# Nanobody variants against a DUF6876 domain-containing protein

The target is a DUF6876 domain-containing protein from Cyanobacteriota.

Target sequence: MTESDLYQFTGTSQWYPHPLGLLYTDGVLYLAERGGAFWLLDAIASWQFDPRIRFDPMLQRIQFWKLTVNSDRSAVLICERDLDDVVVTQEIPFTDFPLGSVTIYCQSGVLLLPSEH

Starting nanobody: DVQLVESGGGLVQAGGSLRLSCAASGFTVGNAFMYWGRQAPGKGREWVSFIQAGIRSIAYASSVKGRFTISRDNAKNTLYLQMNNLKPEDTALYYCAKPDGPGNPDDFDSWGQGTQVTVSS

A model of the two together, with the target as the first chain:
């Protein structure tokens, strides 16, 4: 799976349920299956219960989730409210996620790729 | 079916300590996302402390960091809030809560009746 594979997703044919109450798009399903990244969806879904996110009206409309994988295979997952406005940070000790970084939007309870926005 | 019963509130002098308890039924505390909130007279509700399902994550509001500690006892199905170095500004009705979904707390949360904490100067 490459970054260019993700750009093919410009909309979605259906929405898929996450057990914790989010929906996600065709592009996010592709990312989760081909990137072995259902754990990333699980992490984002769990963060939705954190009051730093739940009690923020801007984050209830849109959230910018960014995963960055370091050269030592550790990673950092952040949620931004706006450009350079980091609300929460999760350190990940190890991942074999195949890309150096990926961004996922959470818009009104729906996980989508930026190309699907 | 979900019930939350808070206890342990009372009157305490500034600098004092209290430990709040939240007895839960209808679900397993260890499997849930839970938080303590409070409502001071004439103010809206605010979150105080949060504990994620499992043991991975605990969060505190900036106004209580370093003074309050959230914990749980899965065997007793009970959530706790240890409050140290209490200040008059901590005076509020304290309640525990269980989010039933990721949406707006006013629409989706289960909470108890609360326990009053009053901090005198």

Every structure and every effect on binding described here is a computed prediction, not a measurement.

## 1. Pro102→Gly

Pro102→Gly, in the binder's CDR3, is predicted to impair binding. The proline rests against target Gln48 and Phe49, whereas the glycine design cannot be placed reliably on the target. Glycine removes a packing surface and frees the backbone, and either change could account for the loss.

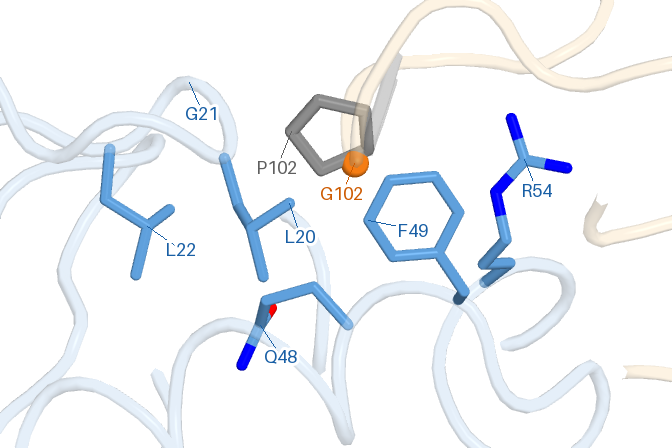
Pro102→Gly near target Gln48 and Phe49, with the old side chain in gray, the new in orange and target residues in blue. In every panel, a dashed line is a polar contact in that particular model; some don't hold up in repeat predictions, and the text doesn't count them.

## 2. Tyr35→Phe/Phe50→Pro

Tyr35→Phe/Phe50→Pro is far inferior to the start by the score. Binder Tyr35 in CDR1 contacts target Phe55, and binder Phe50 in CDR2 covers target Phe49, Asp50 and Pro51. The mutant has no dependable binding geometry. Proline removes an aromatic face and may distort the backbone, but its effect cannot be separated from losing the tyrosine hydroxyl.

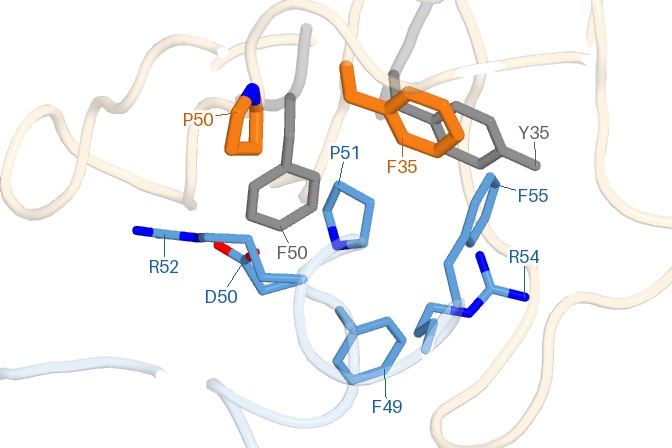
Tyr35→Phe/Phe50→Pro with target Phe49, Asp50, Pro51 and Phe55.

## 3. Phe50→Asn/Pro105→Tyr

Phe50→Asn/Pro105→Tyr is predicted to impair binding severely. A small amide replaces the ring covering target Phe49 through Pro51, while a bulky aromatic replaces the CDR3 proline beside target Arg54 and Phe55. Lost nonpolar packing is a plausible cause, though the new complex is too uncertain to show it.

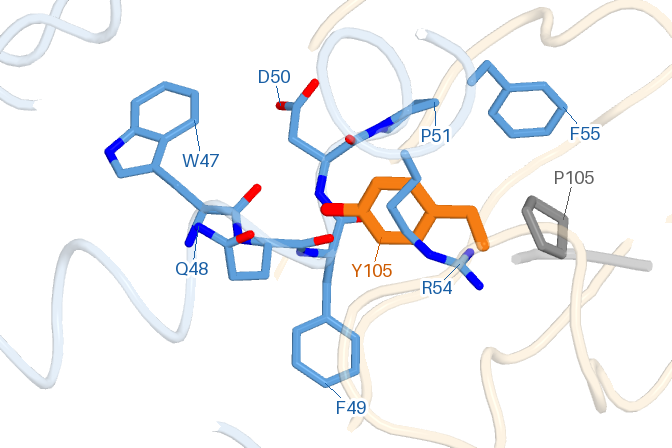
Pro105→Tyr, overlaid on the earlier design's pose, near target Arg54 and Phe55.

## 4. Phe33→Asn/Gly103→Lys

With Phe33→Asn/Gly103→Lys, the design is inferior by the score. In the start, CDR1 Phe33 lies against target Ser46 and Phe49, and the backbone of CDR3 Gly103 hydrogen-bonds to target Arg54. The mutant's contacts are unresolved. Lysine may disfavor a loop shape that glycine allows, but either mutation could be responsible.

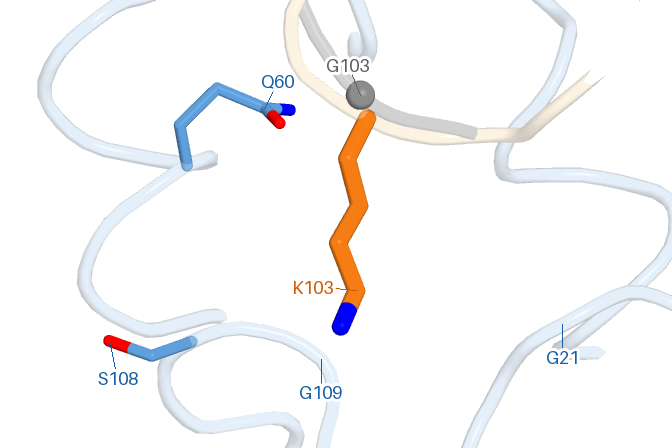
Gly103→Lys with target Gly21, Gln60, Ser108 and Gly109.

## 5. Phe33→Tyr/Phe50→Met

Phe33→Tyr/Phe50→Met is predicted to impair binding. Both original rings touch target Phe49; one now gains a hydroxyl and the other becomes a flexible nonpolar chain. No convincing complex results, which suggests that broadly similar chemistry is not enough at one or both positions.

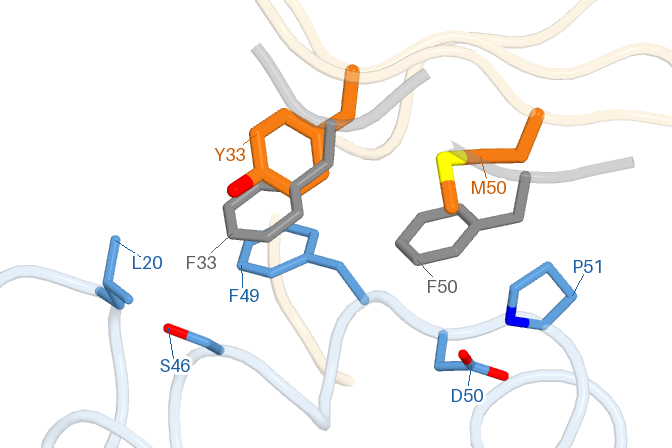
Phe33→Tyr/Phe50→Met around target Ser46, Phe49, Asp50 and Pro51.

## 6. Phe50→Leu/Pro99→Leu

By the score, Phe50→Leu/Pro99→Leu is far inferior, and the start remains the running best. Binder Phe50 and CDR3 Pro99 both meet target Phe49, and the proline also reaches target Arg54. Neither leucine can be positioned with confidence. Both are hydrophobic, so the missing ingredient may be ring shape or backbone restraint.

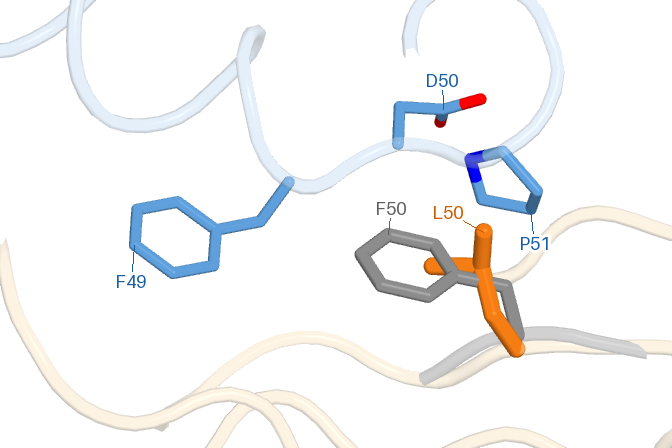
Phe50→Leu, superimposed on the earlier design's pose, beside target Phe49, Asp50 and Pro51.

## 7. Phe33→Pro

Phe33→Pro is predicted to improve binding and becomes the running best. Proline keeps the contact with target Phe49 but gives up Ser46. Two hydrogen bonds appear elsewhere: binder Gln52 to the backbone of target Ser46, and the backbone of binder Pro102 to target Arg54. The smaller ring may let neighboring loops settle closer to the target.

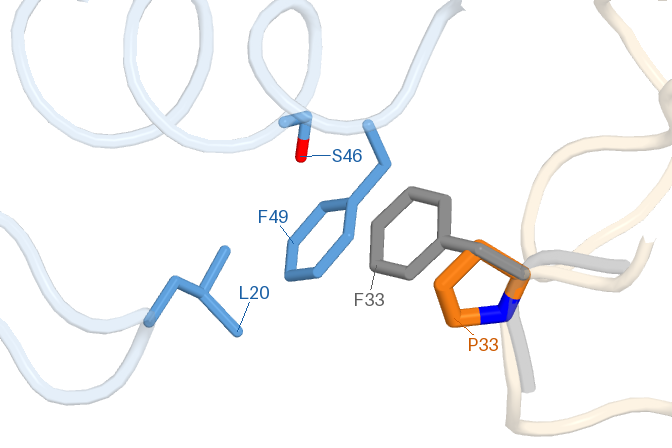
Phe33→Pro with target Leu20, Ser46 and Phe49.

## 8. Ile55→Thr/Pro105→Asp

Ile55→Thr/Pro105→Asp is superior by the score, and both mutations are carried forward. Binder position 55, in CDR2, has no stable target contact before or after. Binder Pro105 lies against target Phe55, whereas the aspartate only grazes target Arg54.

Nearby, binder Pro102 loses its hydrogen bond to target Arg54 and gains contact with target Gly21. Binder Asn104 now packs against target Gln60 and hydrogen-bonds to it through its own backbone. A CDR3 adjustment may explain the gain, although neither mutation is tested alone.

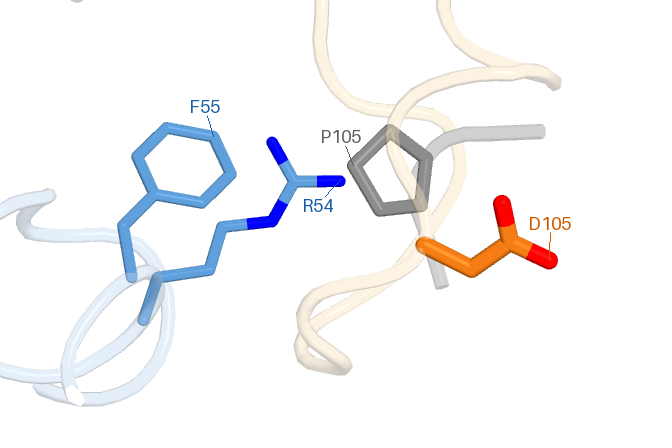
Pro105→Asp beside target Arg54 and Phe55.

## 9. Gly103→Ile

Gly103→Ile is predicted to impair binding. The backbone hydrogen bond to target Arg54 gives way to packing against target Gly109. Binder Tyr35 gains contacts with target Phe49, Pro51 and Arg54, but binder Ala59 and Asp106 part from target Arg52 and Phe55, respectively. The branched side chain appears to shift the interface at a cost the new contacts do not repay.

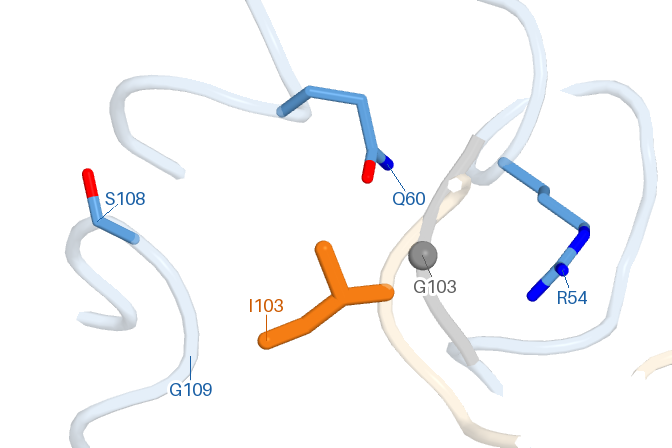
Gly103→Ile with target Arg54, Gln60, Ser108 and Gly109.

## 10. Pro99→Gln/Gly103→Tyr

The Pro99→Gln/Gly103→Tyr design scores as inferior to the running best. Glutamine retains proline's packing against target Phe49 and Arg54 and adds hydrogen bonds to both, while tyrosine preserves the backbone bond to Arg54. However, binder Pro102 leaves target Gly21, and binder Asn104 loses its hydrogen bond to target Gln60. Local gains may come at the expense of the rest of the loop.

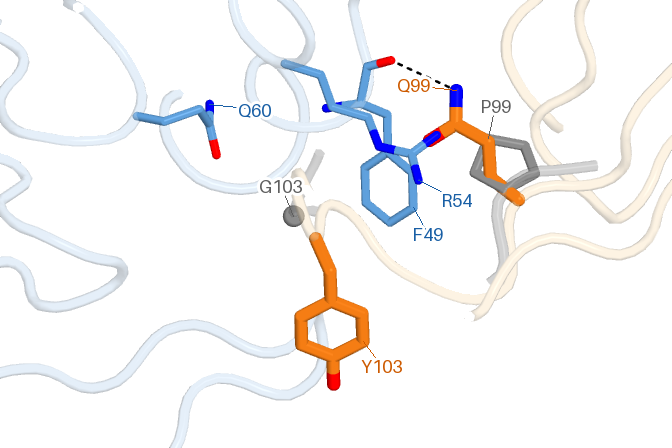
Pro99→Gln/Gly103→Tyr near target Phe49, Arg54 and Gln60.

## 11. Ile58→Thr/Pro99→Leu

Ile58→Thr/Pro99→Leu is predicted to impair binding greatly. CDR2 Ile58 only brushes target Arg52, while binder Pro99 sits against target Phe49 and Arg54; the mutant has no trustworthy placement. The proline is the likelier source of the loss, since all three designs replacing it so far fall behind, but each carries a second mutation.

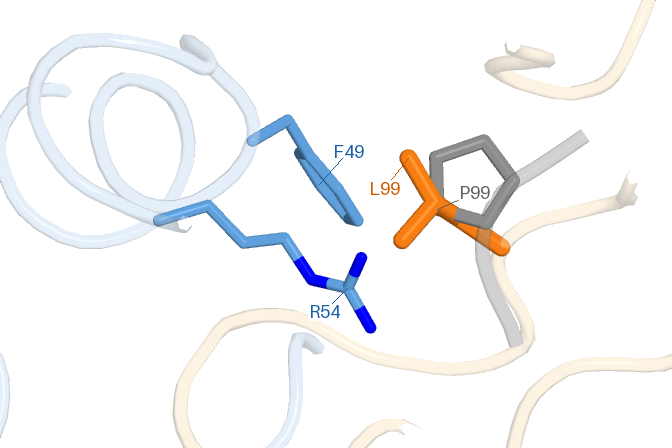
Pro99→Leu beside target Phe49 and Arg54.

## 12. Pro102→Met

Pro102→Met leaves predicted binding about the same and is not kept. Methionine retains proline's contacts with target Gly21, Gln48 and Phe49 and adds Leu20, Leu22 and Ala45. Meanwhile, binder Gln52 and Asn104 lose hydrogen bonds to target Ser46 and Gln60, respectively, and binder Ala59 leaves target Arg52. The wider packing and these losses seem to cancel.

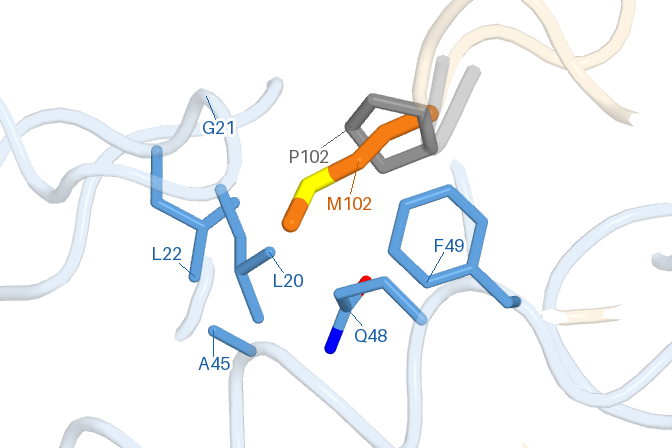
Pro102→Met among target Leu20, Gly21, Leu22, Ala45, Gln48 and Phe49.

## 13. Tyr35→Asn/Gly101→Asp

Tyr35→Asn/Gly101→Asp gives a design that is far inferior by the score. Binder Tyr35 lightly touches target Arg54 and Phe55, and the backbone of CDR3 Gly101 hydrogen-bonds to that arginine. Aspartate could in principle pair with it, yet no reliable complex emerges. The loop may need glycine, or the tyrosine may support the binder's own structure.

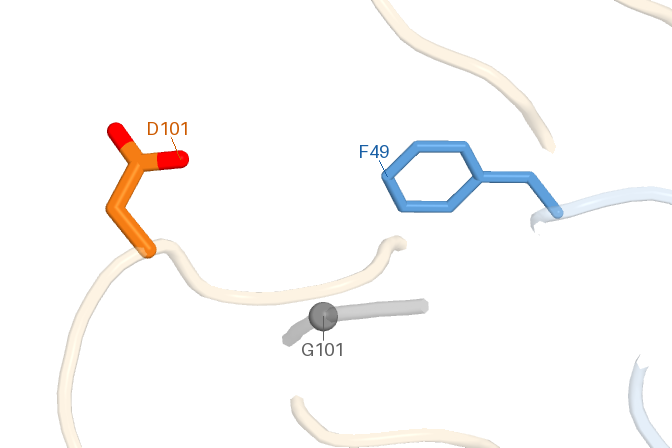
Gly101→Asp, overlaid on the earlier design's pose, near target Phe49.

## 14. Arg56→Gly/Phe108→Asn

Arg56→Gly/Phe108→Asn is predicted to improve binding, and both mutations join the running best. Neither binder position, 56 in CDR2 or 108 in CDR3, touches the target consistently before or after. The contacts do not explain this gain.

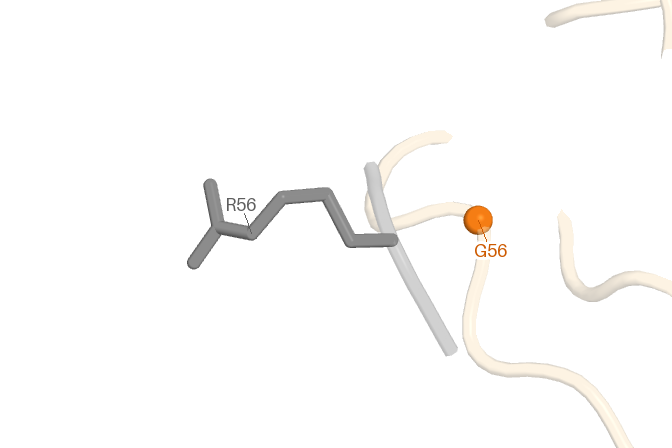
Arg56→Gly, with no target residue close enough to be drawn.

## 15. Gln52→Asn

Gln52→Asn is roughly equivalent by the score, so glutamine stays. At this CDR2 position, both amides hydrogen-bond to the backbone of target Ser46. The shorter asparagine adds another bond to that serine without evident benefit, perhaps because polar groups must give up bonds to water to form it.

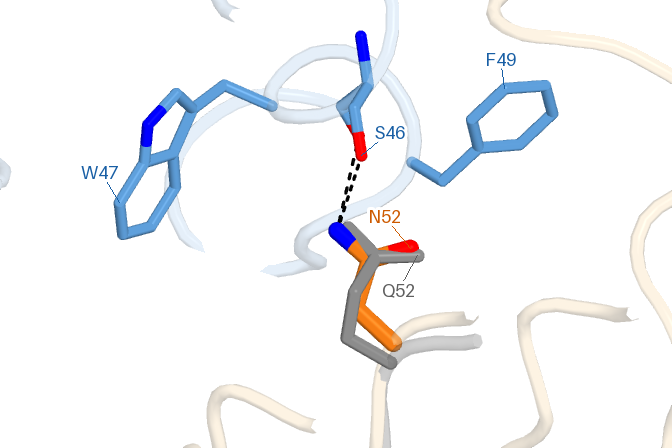
Gln52→Asn with target Ser46, Trp47 and Phe49.

## 16. Phe50→Arg/Pro102→Ile

Phe50→Arg/Pro102→Ile is predicted to impair binding sharply. Arginine puts a flexible, charged chain where a ring covers target Phe49 through Pro51. Isoleucine replaces the proline touching target Gly21, Leu22, Gln48 and Phe49. The new arrangement is uncertain. Methionine's acceptability at binder position 102 points toward arginine as the problem, though branched isoleucine may also fit poorly.

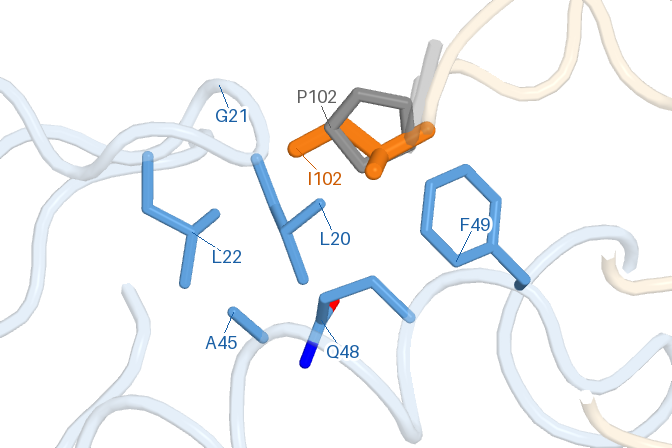
Pro102→Ile near target Gly21, Leu22, Gln48 and Phe49.

## What the predictions favor

Design 14 is the best overall and far superior to the start by the score. It carries Phe33→Pro/Ile55→Thr/Arg56→Gly/Pro105→Asp/Phe108→Asn.

Final sequence: DVQLVESGGGLVQAGGSLRLSCAASGFTVGNAPMYWGRQAPGKGREWVSFIQAGTGSIAYASSVKGRFTISRDNAKNTLYLQMNNLKPEDTALYYCAKPDGPGNDDDNDSWGQGTQVTVSS

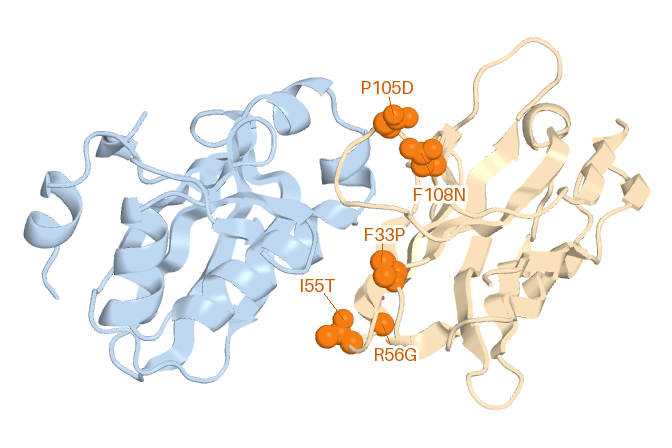
The final complex, with the target in pale blue, the binder in pale orange and side chains that differ from the start as orange spheres.

The confidently modelled final interface centers on the target's largely helical stretch from Ser46 to Phe55. Here the predictions favor nonpolar rings: binder Pro33, Phe50, Pro99 and Pro102 surround target Phe49, while framework Trp47 covers target Pro51, Arg52 and Phe55. In the binder, proline outperforms phenylalanine at position 33, and position 102 accepts proline or methionine but suffers with glycine.

The favored polar contacts converge on target Arg54, which hydrogen-bonds to the backbones of binder Gly101 and Gly103 and forms a salt bridge with binder Asp109. An amide at binder position 52 engages target Ser46, and binder Asn104 meets target Gln60. Binder Ala59 and Asp106 add packing against target Arg52 and Phe55. Binder Thr55, Gly56, Asp105 and Asn108 arrive in favorable pairs despite little or no direct contact.

Overall, the predictions favor keeping binder Tyr35, Phe50 and Pro99 and avoiding side chains in place of Gly101 and Gly103, although among these positions only 103 is tested alone. They also argue against adding a local contact at the cost of the existing fit around target Phe49 and Arg54.